A nanobody against a bacterial ParE-like toxin

The target, a bacterial ParE-like toxin domain-containing protein: MKIARTRSFKKEYEKLEVMMRDAVDKKLILLLKNSRHPSLRFKKVKGHAGIWEISITMHYRLLLLIEDNCYTMLRIGTHDILNKI

The starting nanobody, numbered sequentially along its chain: DVQLVESGGGSVQAGGSLRLSCAASGKTFSIYTMGWFRQAPGKEREGVAAGDRDDGDTYYADSVKGRFTVSLDNAENTVYLQMNSLKPEDTALYYCAASLIFSGLFNRREAYAYWGQGTQVTVSS

A model of the two together, with the target as the first chain:
């Protein structure tokens, strides 16, 4: 698997505090090593084929698309991002 | 596993140019960022330049902007560093590095999982 990102994700990521960016980075490394790790809380987003969610922290979520051996990072934020897709 | 091998180092006089190359082998499909660090004797290793394979964005240390150019050849899994207008203070061991994720700050060593053994660049006045 490889990682890609949208320009929207890049902008959202760059606005995060350094500690939150570090948390995102650690979870992406974990995603690449073991996509079944319980701390990811990896699950499908209802009503959006191919879109998945992982948990960064208790409150922060990362949305991604899975296609063709690629995780494309779509959005990063609090639960509100689920209402905006 | 990824292996990185640098080449192209050497000695030049100030004002000269060198081109460094770094070839990646192994599981290269997952590499997101490739970049260059350098370490002069008695100093900490510092980020020089990097490029993202996904969108082609590049990043440079202020000390090398306008003089150095990083470029990526994704088909060959190779990153280049074109170094122009070299100065004695550019003398260092230059390391290639690769990350599986986007690097939040291109110059943070902790973001890079793979490292080459380095190639020496010496610039004489």

The site on the target includes a strand from Lys2 to Arg5, a helical stretch bearing Arg7, Phe9, Lys10, Tyr13 and Glu14, and another bearing Asp22, Asp25, Leu28, Ile29 and Leu32. At the start, the binder's CDR3 residues Leu100, Ile101 and Phe102 cover its hydrophobic parts, CDR1 meets the strand, and CDR2 aspartates pair with target Arg5 and Lys10. All structures and binding outcomes here come from computation, not measurement.

The first candidate makes the CDR3 substitutions Ser103→Ala, Gly104→Asp and Leu105→Ile, and predicted affinity increases. None of the new residues holds a steady contact, so any effect is probably indirect. Binder Arg108 gains a salt bridge to target Asp25, while Leu100 loosens from target Leu32. All three substitutions are carried forward.

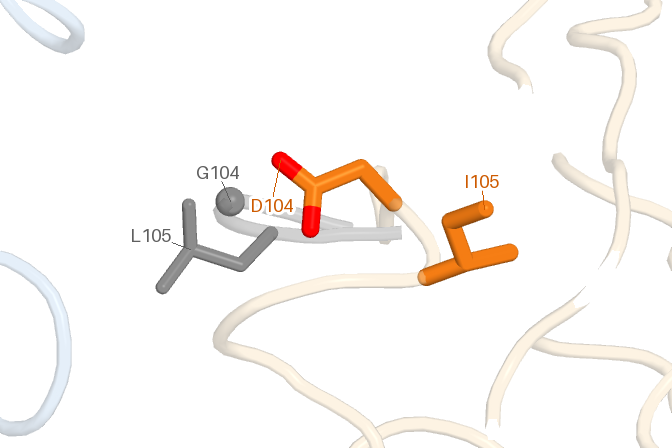
Gly104→Asp and Leu105→Ile, with the old binder laid onto the new pose; old side chains are gray, new ones orange and target residues blue, though none is near enough to draw here. In every panel, a dashed line is a polar contact in that particular model; the text goes by what most predictions agree on, which may be fewer bonds.

With Asp55→Gly and Leu100→Arg, computed binding goes down sharply against the best design so far, and no reliable complex emerges. Glycine cannot keep the salt bridge from Asp55 to target Lys10, and arginine brings charge where leucine grazed target Ile3 and Leu32.

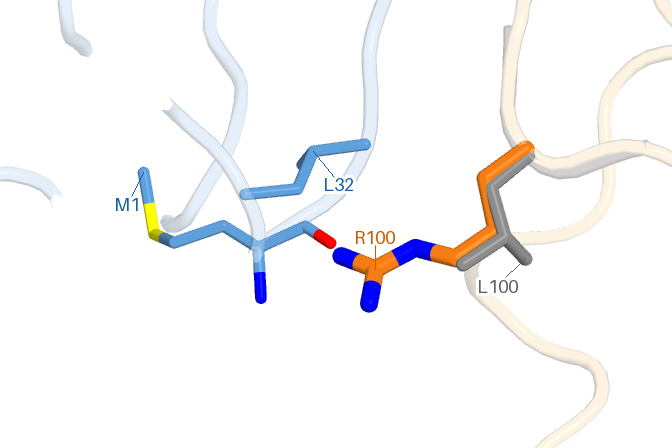
Leu100→Arg laid onto the earlier pose, with target Met1 and Leu32.

Tyr32→Ile, Asp54→Ser and Asp104→Ser together are expected to reduce affinity. Ile32 rests against target Lys2, giving up the tyrosine's contact with Ile3 and hydrogen bond to Arg5. Ser54 drops the aspartate's hydrogen bond to the Arg5 backbone, and binder Phe102 leaves target Phe9 and Tyr13. These losses seem to outweigh new contacts elsewhere.

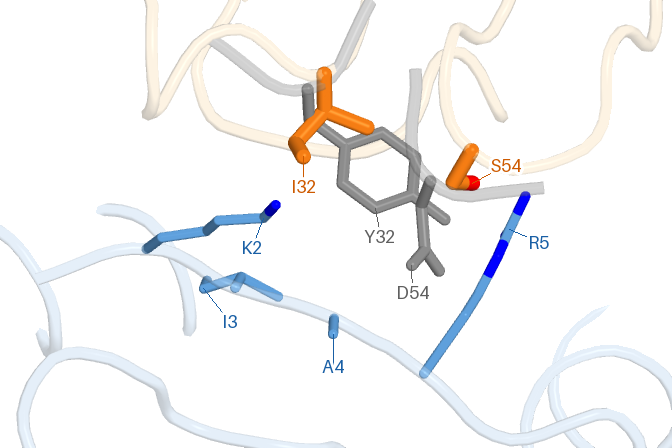
Tyr32→Ile and Asp54→Ser, with target Lys2, Ile3, Ala4 and Arg5.

A candidate with Leu100→Arg, Ala103→Ser and Ile105→Leu is predicted to bind far more weakly, and its placement is uncertain. The residues replaced had little or no hold on the target, so their contacts do not explain the loss.

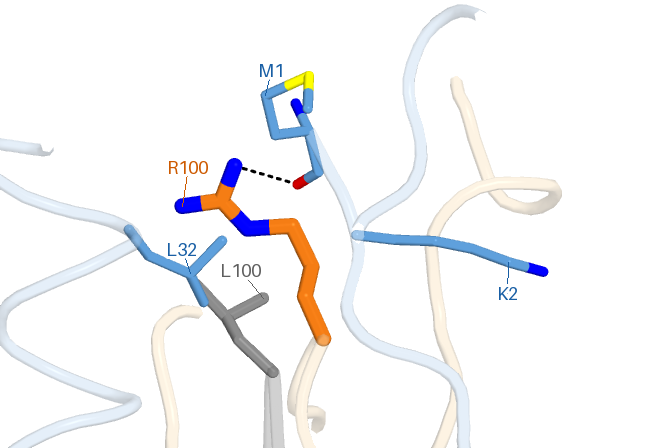
Leu100→Arg, with target Met1, Lys2 and Leu32.

Phe102→Trp with Arg108→Trp gives a predicted loss, and the binder shifts. Trp102 keeps target Ile3 and Arg5 and reaches Ala4 and Met73, but leaves Phe9, Tyr13 and Leu28, perhaps because the larger ring sits less well there. Trp108 has no lasting contact, whereas arginine formed salt bridges with target Asp22 and Asp25.

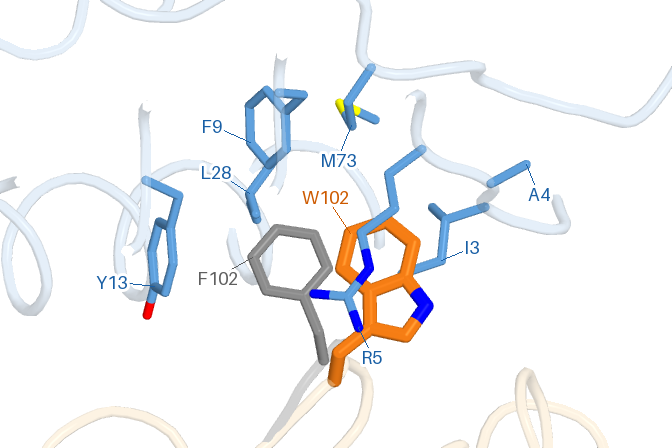
Phe102→Trp, with target Ile3, Arg5, Phe9, Tyr13, Leu28 and Met73.

After Asp57→Asn, Tyr59→Phe and Arg108→Leu, predicted affinity decreases greatly, leaving no dependable pose. Asp57 had paired with target Lys10, and Arg108 with target Asp22 and Asp25. Neutral replacements cannot make these salt bridges, which may be the cause.

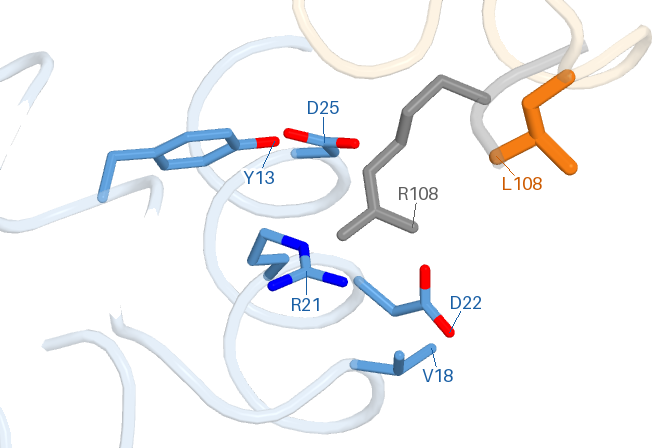
Arg108→Leu laid onto the earlier pose, with target Tyr13, Arg21, Asp22 and Asp25.

The CDR2 pair Asp52→Glu and Asp55→Val brings a large predicted loss, with no settled binding mode. The aspartates had bridged to target Arg5 and Lys10, respectively. Glutamate keeps the charge but lengthens its reach, and valine removes it.

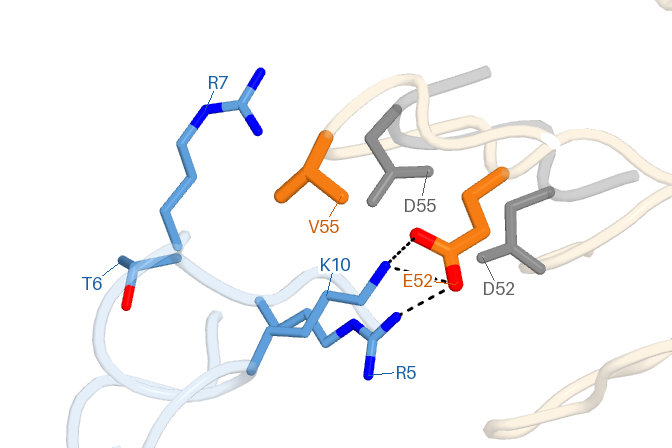
Asp52→Glu and Asp55→Val, with target Arg5, Thr6, Arg7 and Lys10.

For Ser30→Gly, Asp54→Thr and Asp57→Thr, computed binding falls steeply and the complex is poorly defined. Ser30 and Asp54 had hydrogen-bonded to the target backbone at Met1 and Arg5, and Asp57 had paired with target Lys10. The combination plausibly strips away too much polar anchoring.

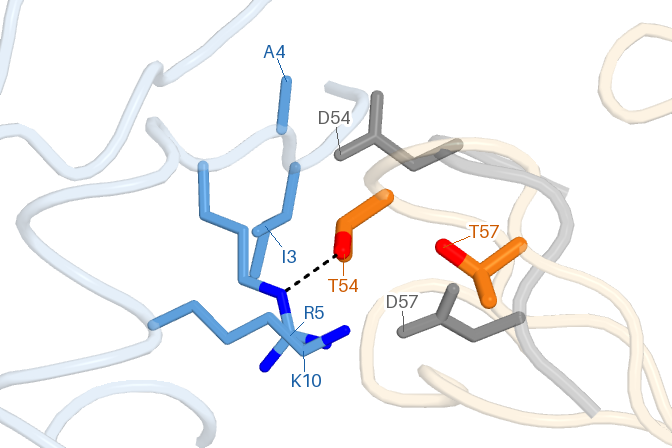
Asp54→Thr and Asp57→Thr, with target Ile3, Ala4, Arg5 and Lys10.

Combining Asp52→Leu, Asp55→Asn and Ile101→Met is expected to reduce affinity greatly, and yields no trustworthy pose. Acidic partners of target Arg5 and Lys10 disappear, while flexible methionine replaces the branched side chain that lay against target Asp25, Leu28 and Ile29. Either kind of change could be responsible.

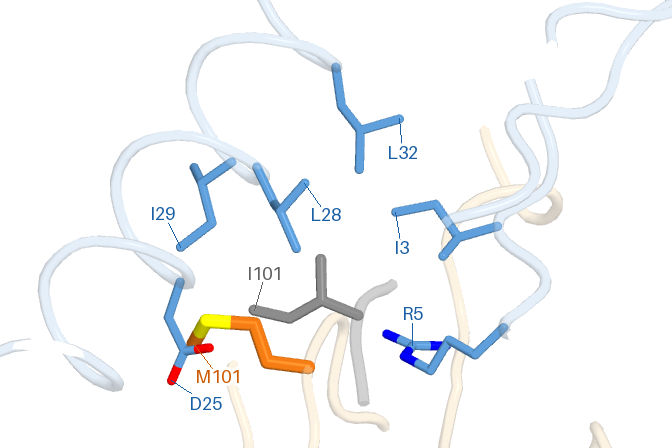
Ile101→Met, with target Ile3, Asp25, Leu28, Ile29 and Leu32.

Tyr32→Ile, Asp55→Gly and Leu100→Arg together produce a large predicted gain. Ile32 lies against target Ala4, and Arg100 runs along target Lys2. The backbones of Arg100 and Phe102 now hydrogen-bond to that of target Ile3, much as neighbouring strands pair. Binder Ile101 reaches target Leu32, and Asp57 takes over from Asp52 as the partner of target Arg5.

Each substitution has appeared in a candidate predicted to bind more weakly, and only Tyr32→Ile separates this one from the second candidate. The smaller residue may let CDR3 settle against the target strand when the other changes are present. This becomes the best design so far.

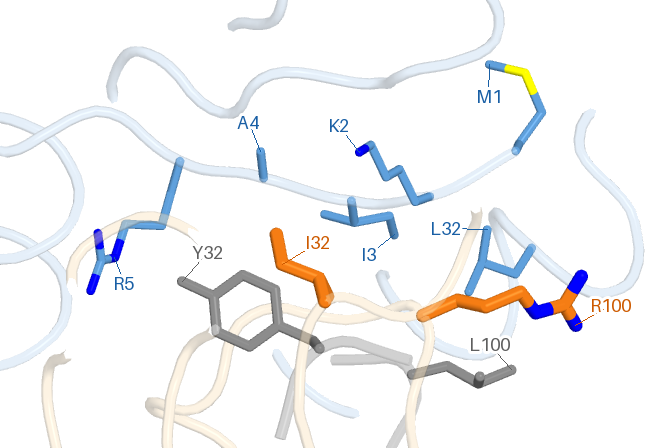
Tyr32→Ile and Leu100→Arg, with target Met1 to Arg5 and Leu32.

On this new background, Tyr59→Arg with Ile101→Leu makes computed binding drop sharply, and the pose becomes uncertain. Tyr59 had hydrogen-bonded to target Lys10, which an arginine could repel. Ile101 had nestled among target Ile3, Leu28, Ile29 and Leu32, where leucine's different branching may fit less well.

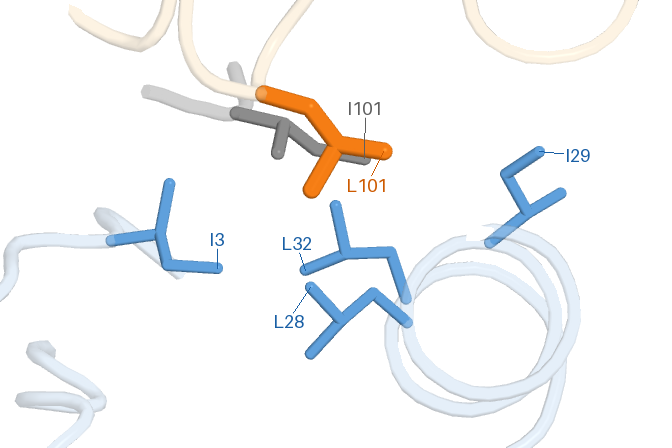
Ile101→Leu, with target Ile3, Leu28, Ile29 and Leu32.

The candidate bearing Phe29→Tyr, Ile32→Phe and Glu110→Thr is predicted to bind much more weakly and cannot be placed reliably. Phe29 and Glu110 had only brushed the target. Restoring a ring at position 32, beside target Ala4, may crowd the new backbone pairing.

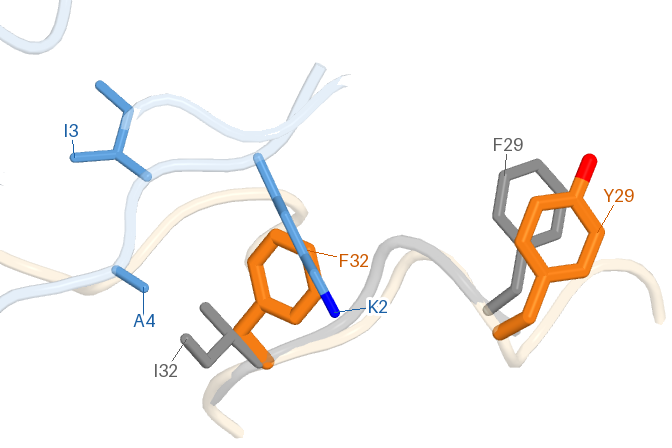
Ile32→Phe and Phe29→Tyr laid onto the earlier pose, with target Lys2, Ile3 and Ala4.

With Gly55→Arg and Asp57→Asn, predicted affinity decreases steeply and no convincing complex forms. Asp57 had formed salt bridges with target Arg5, Arg7 and Lys10. Neutralizing it while adding a positive charge near Arg7 probably turns attraction into repulsion.

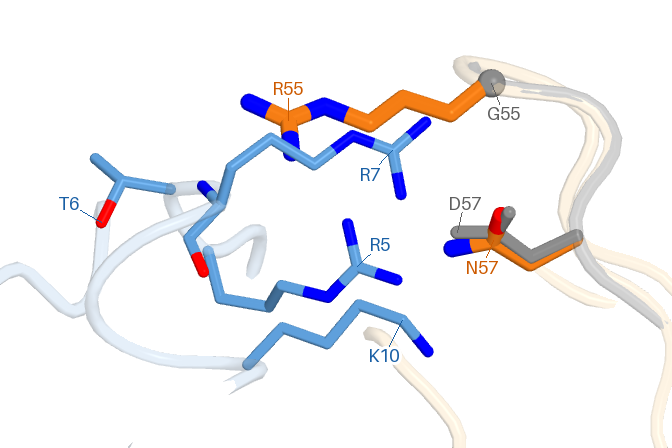
Asp57→Asn and Gly55→Arg laid onto the earlier pose, with target Arg5, Arg7 and Lys10.

Ser30→Arg and Asp104→Thr give a large predicted loss. Position 30 only skims target Lys2 in either form. Asp104, initially without a partner, now bridges to target Arg5 and Lys10 and leans on Tyr13 in the best design so far. Threonine keeps only faint contact, and binder Tyr59 loses its bond to Lys10, so position 104 is the likelier cause.

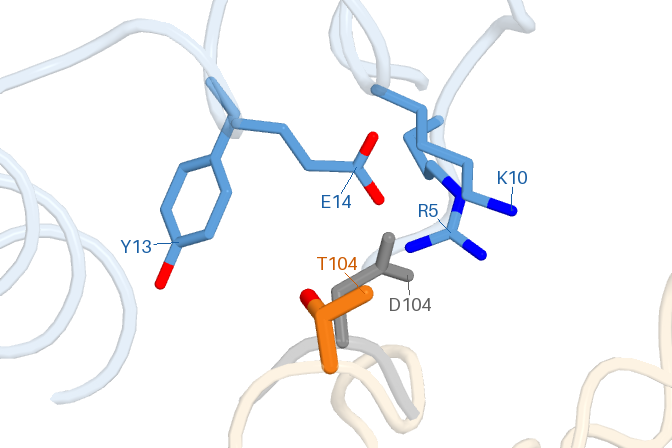
Asp104→Thr, with target Arg5, Lys10, Tyr13 and Glu14.

Introducing Arg100→Trp and Arg108→Tyr is expected to reduce affinity sharply, and leaves the binding mode unresolved. Tyrosine cannot replace the salt bridges from Arg108 to target Asp22 and Asp25, and a bulky tryptophan may disturb the backbone pairing with target Ile3.

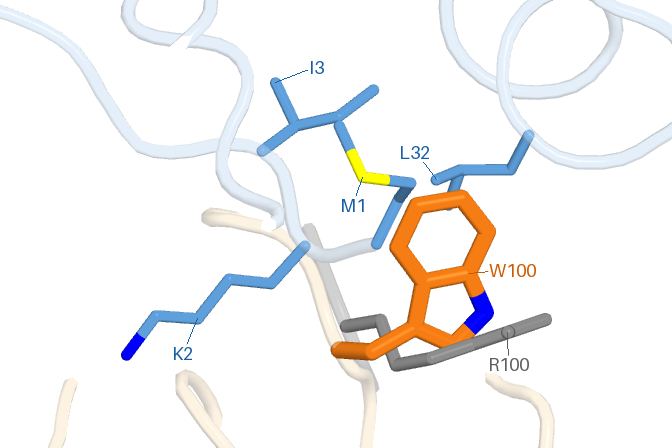
Arg100→Trp laid onto the earlier pose, with target Met1, Lys2, Ile3 and Leu32.

Computed binding goes down with Asp54→Ser and Asp104→Asn. Position 54 gives up only a marginal contact with target Ala4. Asn104 stays against target Tyr13 and hydrogen-bonds to Arg5 and Glu14, removing the like-charge encounter with Glu14 but also the salt bridges to Arg5 and Lys10. The charge appears to be worth more than the repulsion it incurs.

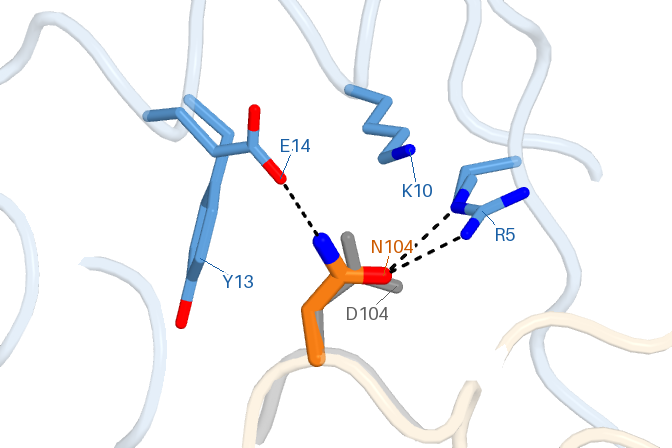
Asp104→Asn, with target Arg5, Lys10, Tyr13 and Glu14.

Ile32→Asn with Ala113→Asp is predicted to bind more tightly. Asn32 trades nonpolar contact with target Ala4 for a hydrogen bond to the Ile3 backbone, a natural role for an amide beside a strand. Binder Arg100 gains contact with target Leu32, and Glu110 with target Ile29. Asp113 has no steady partner, though an indirect contribution is possible. Both substitutions are kept.

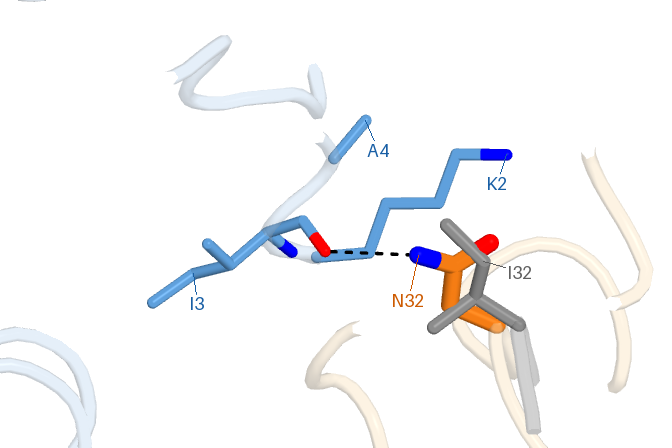
Ile32→Asn, with target Lys2, Ile3 and Ala4.

Under Asp57→Gly, Tyr59→Asn and Phe102→Ile, predicted affinity decreases greatly. Gly57 forfeits the salt bridges to target Arg5 and Arg7, and Asn59 the hydrogen bond to target Lys10. Ile102 no longer reaches target Phe9 or Leu28 and loses the backbone bond to Ile3. A renewed bridge from binder Asp52 to Arg5 evidently does not compensate.

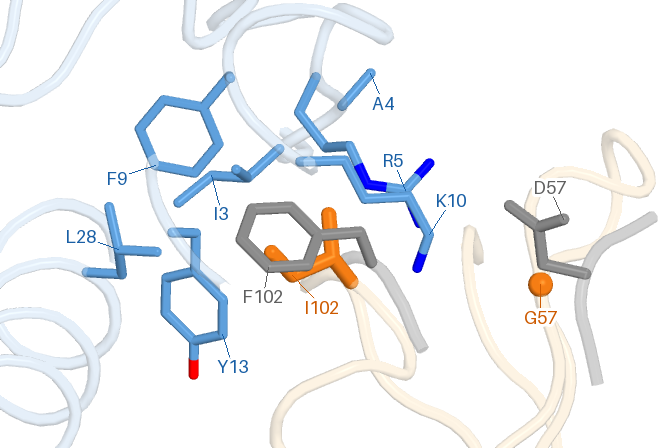
Phe102→Ile and Asp57→Gly, with target Ile3, Arg5, Phe9, Lys10 and Leu28.

Phe29→Tyr and Phe102→Met lead to a large predicted loss. Position 29 remains peripheral. Met102 preserves the backbone bond but loses close packing with target Ile3, Ala4 and Phe9. Binder Ile101 also releases target Leu28, and Asp104 releases Lys10, suggesting that the phenyl ring helps seat the whole loop.

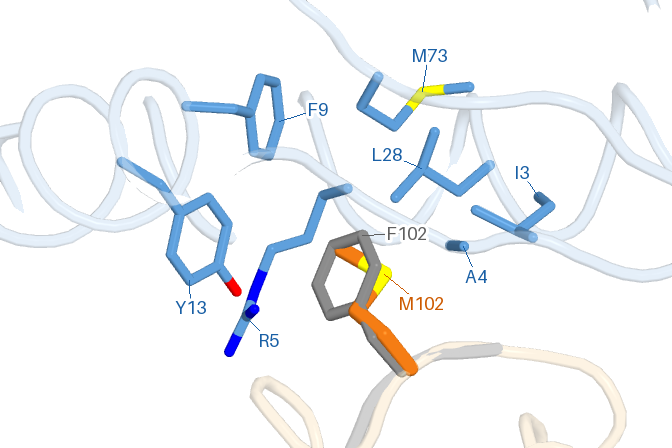
Phe102→Met, with target Ile3, Arg5, Phe9, Tyr13, Leu28 and Met73.

The best design overall carries Tyr32→Asn, Asp55→Gly, Leu100→Arg, Ser103→Ala, Gly104→Asp, Leu105→Ile and Ala113→Asp. It is predicted to bind far more tightly than the starting nanobody, with a confidently modelled interface.

Its sequence: DVQLVESGGGSVQAGGSLRLSCAASGKTFSINTMGWFRQAPGKEREGVAAGDRDGGDTYYADSVKGRFTVSLDNAENTVYLQMNSLKPEDTALYYCAASRIFADIFNRREAYDYWGQGTQVTVSS

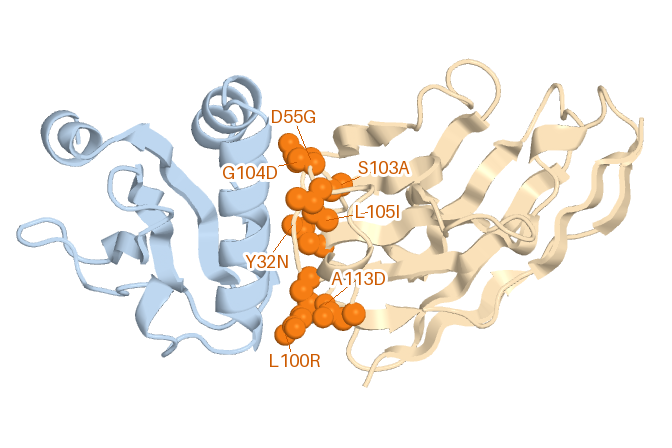
The final complex, with the target pale blue, the binder pale orange and side chains that differ from the start as orange spheres.

The predictions favor a binder whose CDR3 backbone, at positions 100 and 102, pairs with target Ile3. Next to that pairing they favor arginine at 100 together with a compact residue at 32, preferably asparagine bonding to the same strand. The hydrophobic centre calls for isoleucine at 101, against target Ile3, Leu28, Ile29 and Leu32, and phenylalanine at 102, reaching target Phe9 and Leu28.

Around this centre, the predictions favor complementary charge: aspartates at binder positions 57 and 104 for target Arg5, Arg7 and Lys10, Tyr59 as a hydrogen-bond partner for Lys10, and Arg108 for target Asp22 and Asp25. They disfavor neutralizing those charges, adding positive charge to CDR2, reshaping 101 or 102, and placing a ring at 32 beside Arg100. Because the substitutions were made in groups, these preferences are inferences, and one that accompanies a predicted loss alongside some neighbours can still belong to a gain alongside others.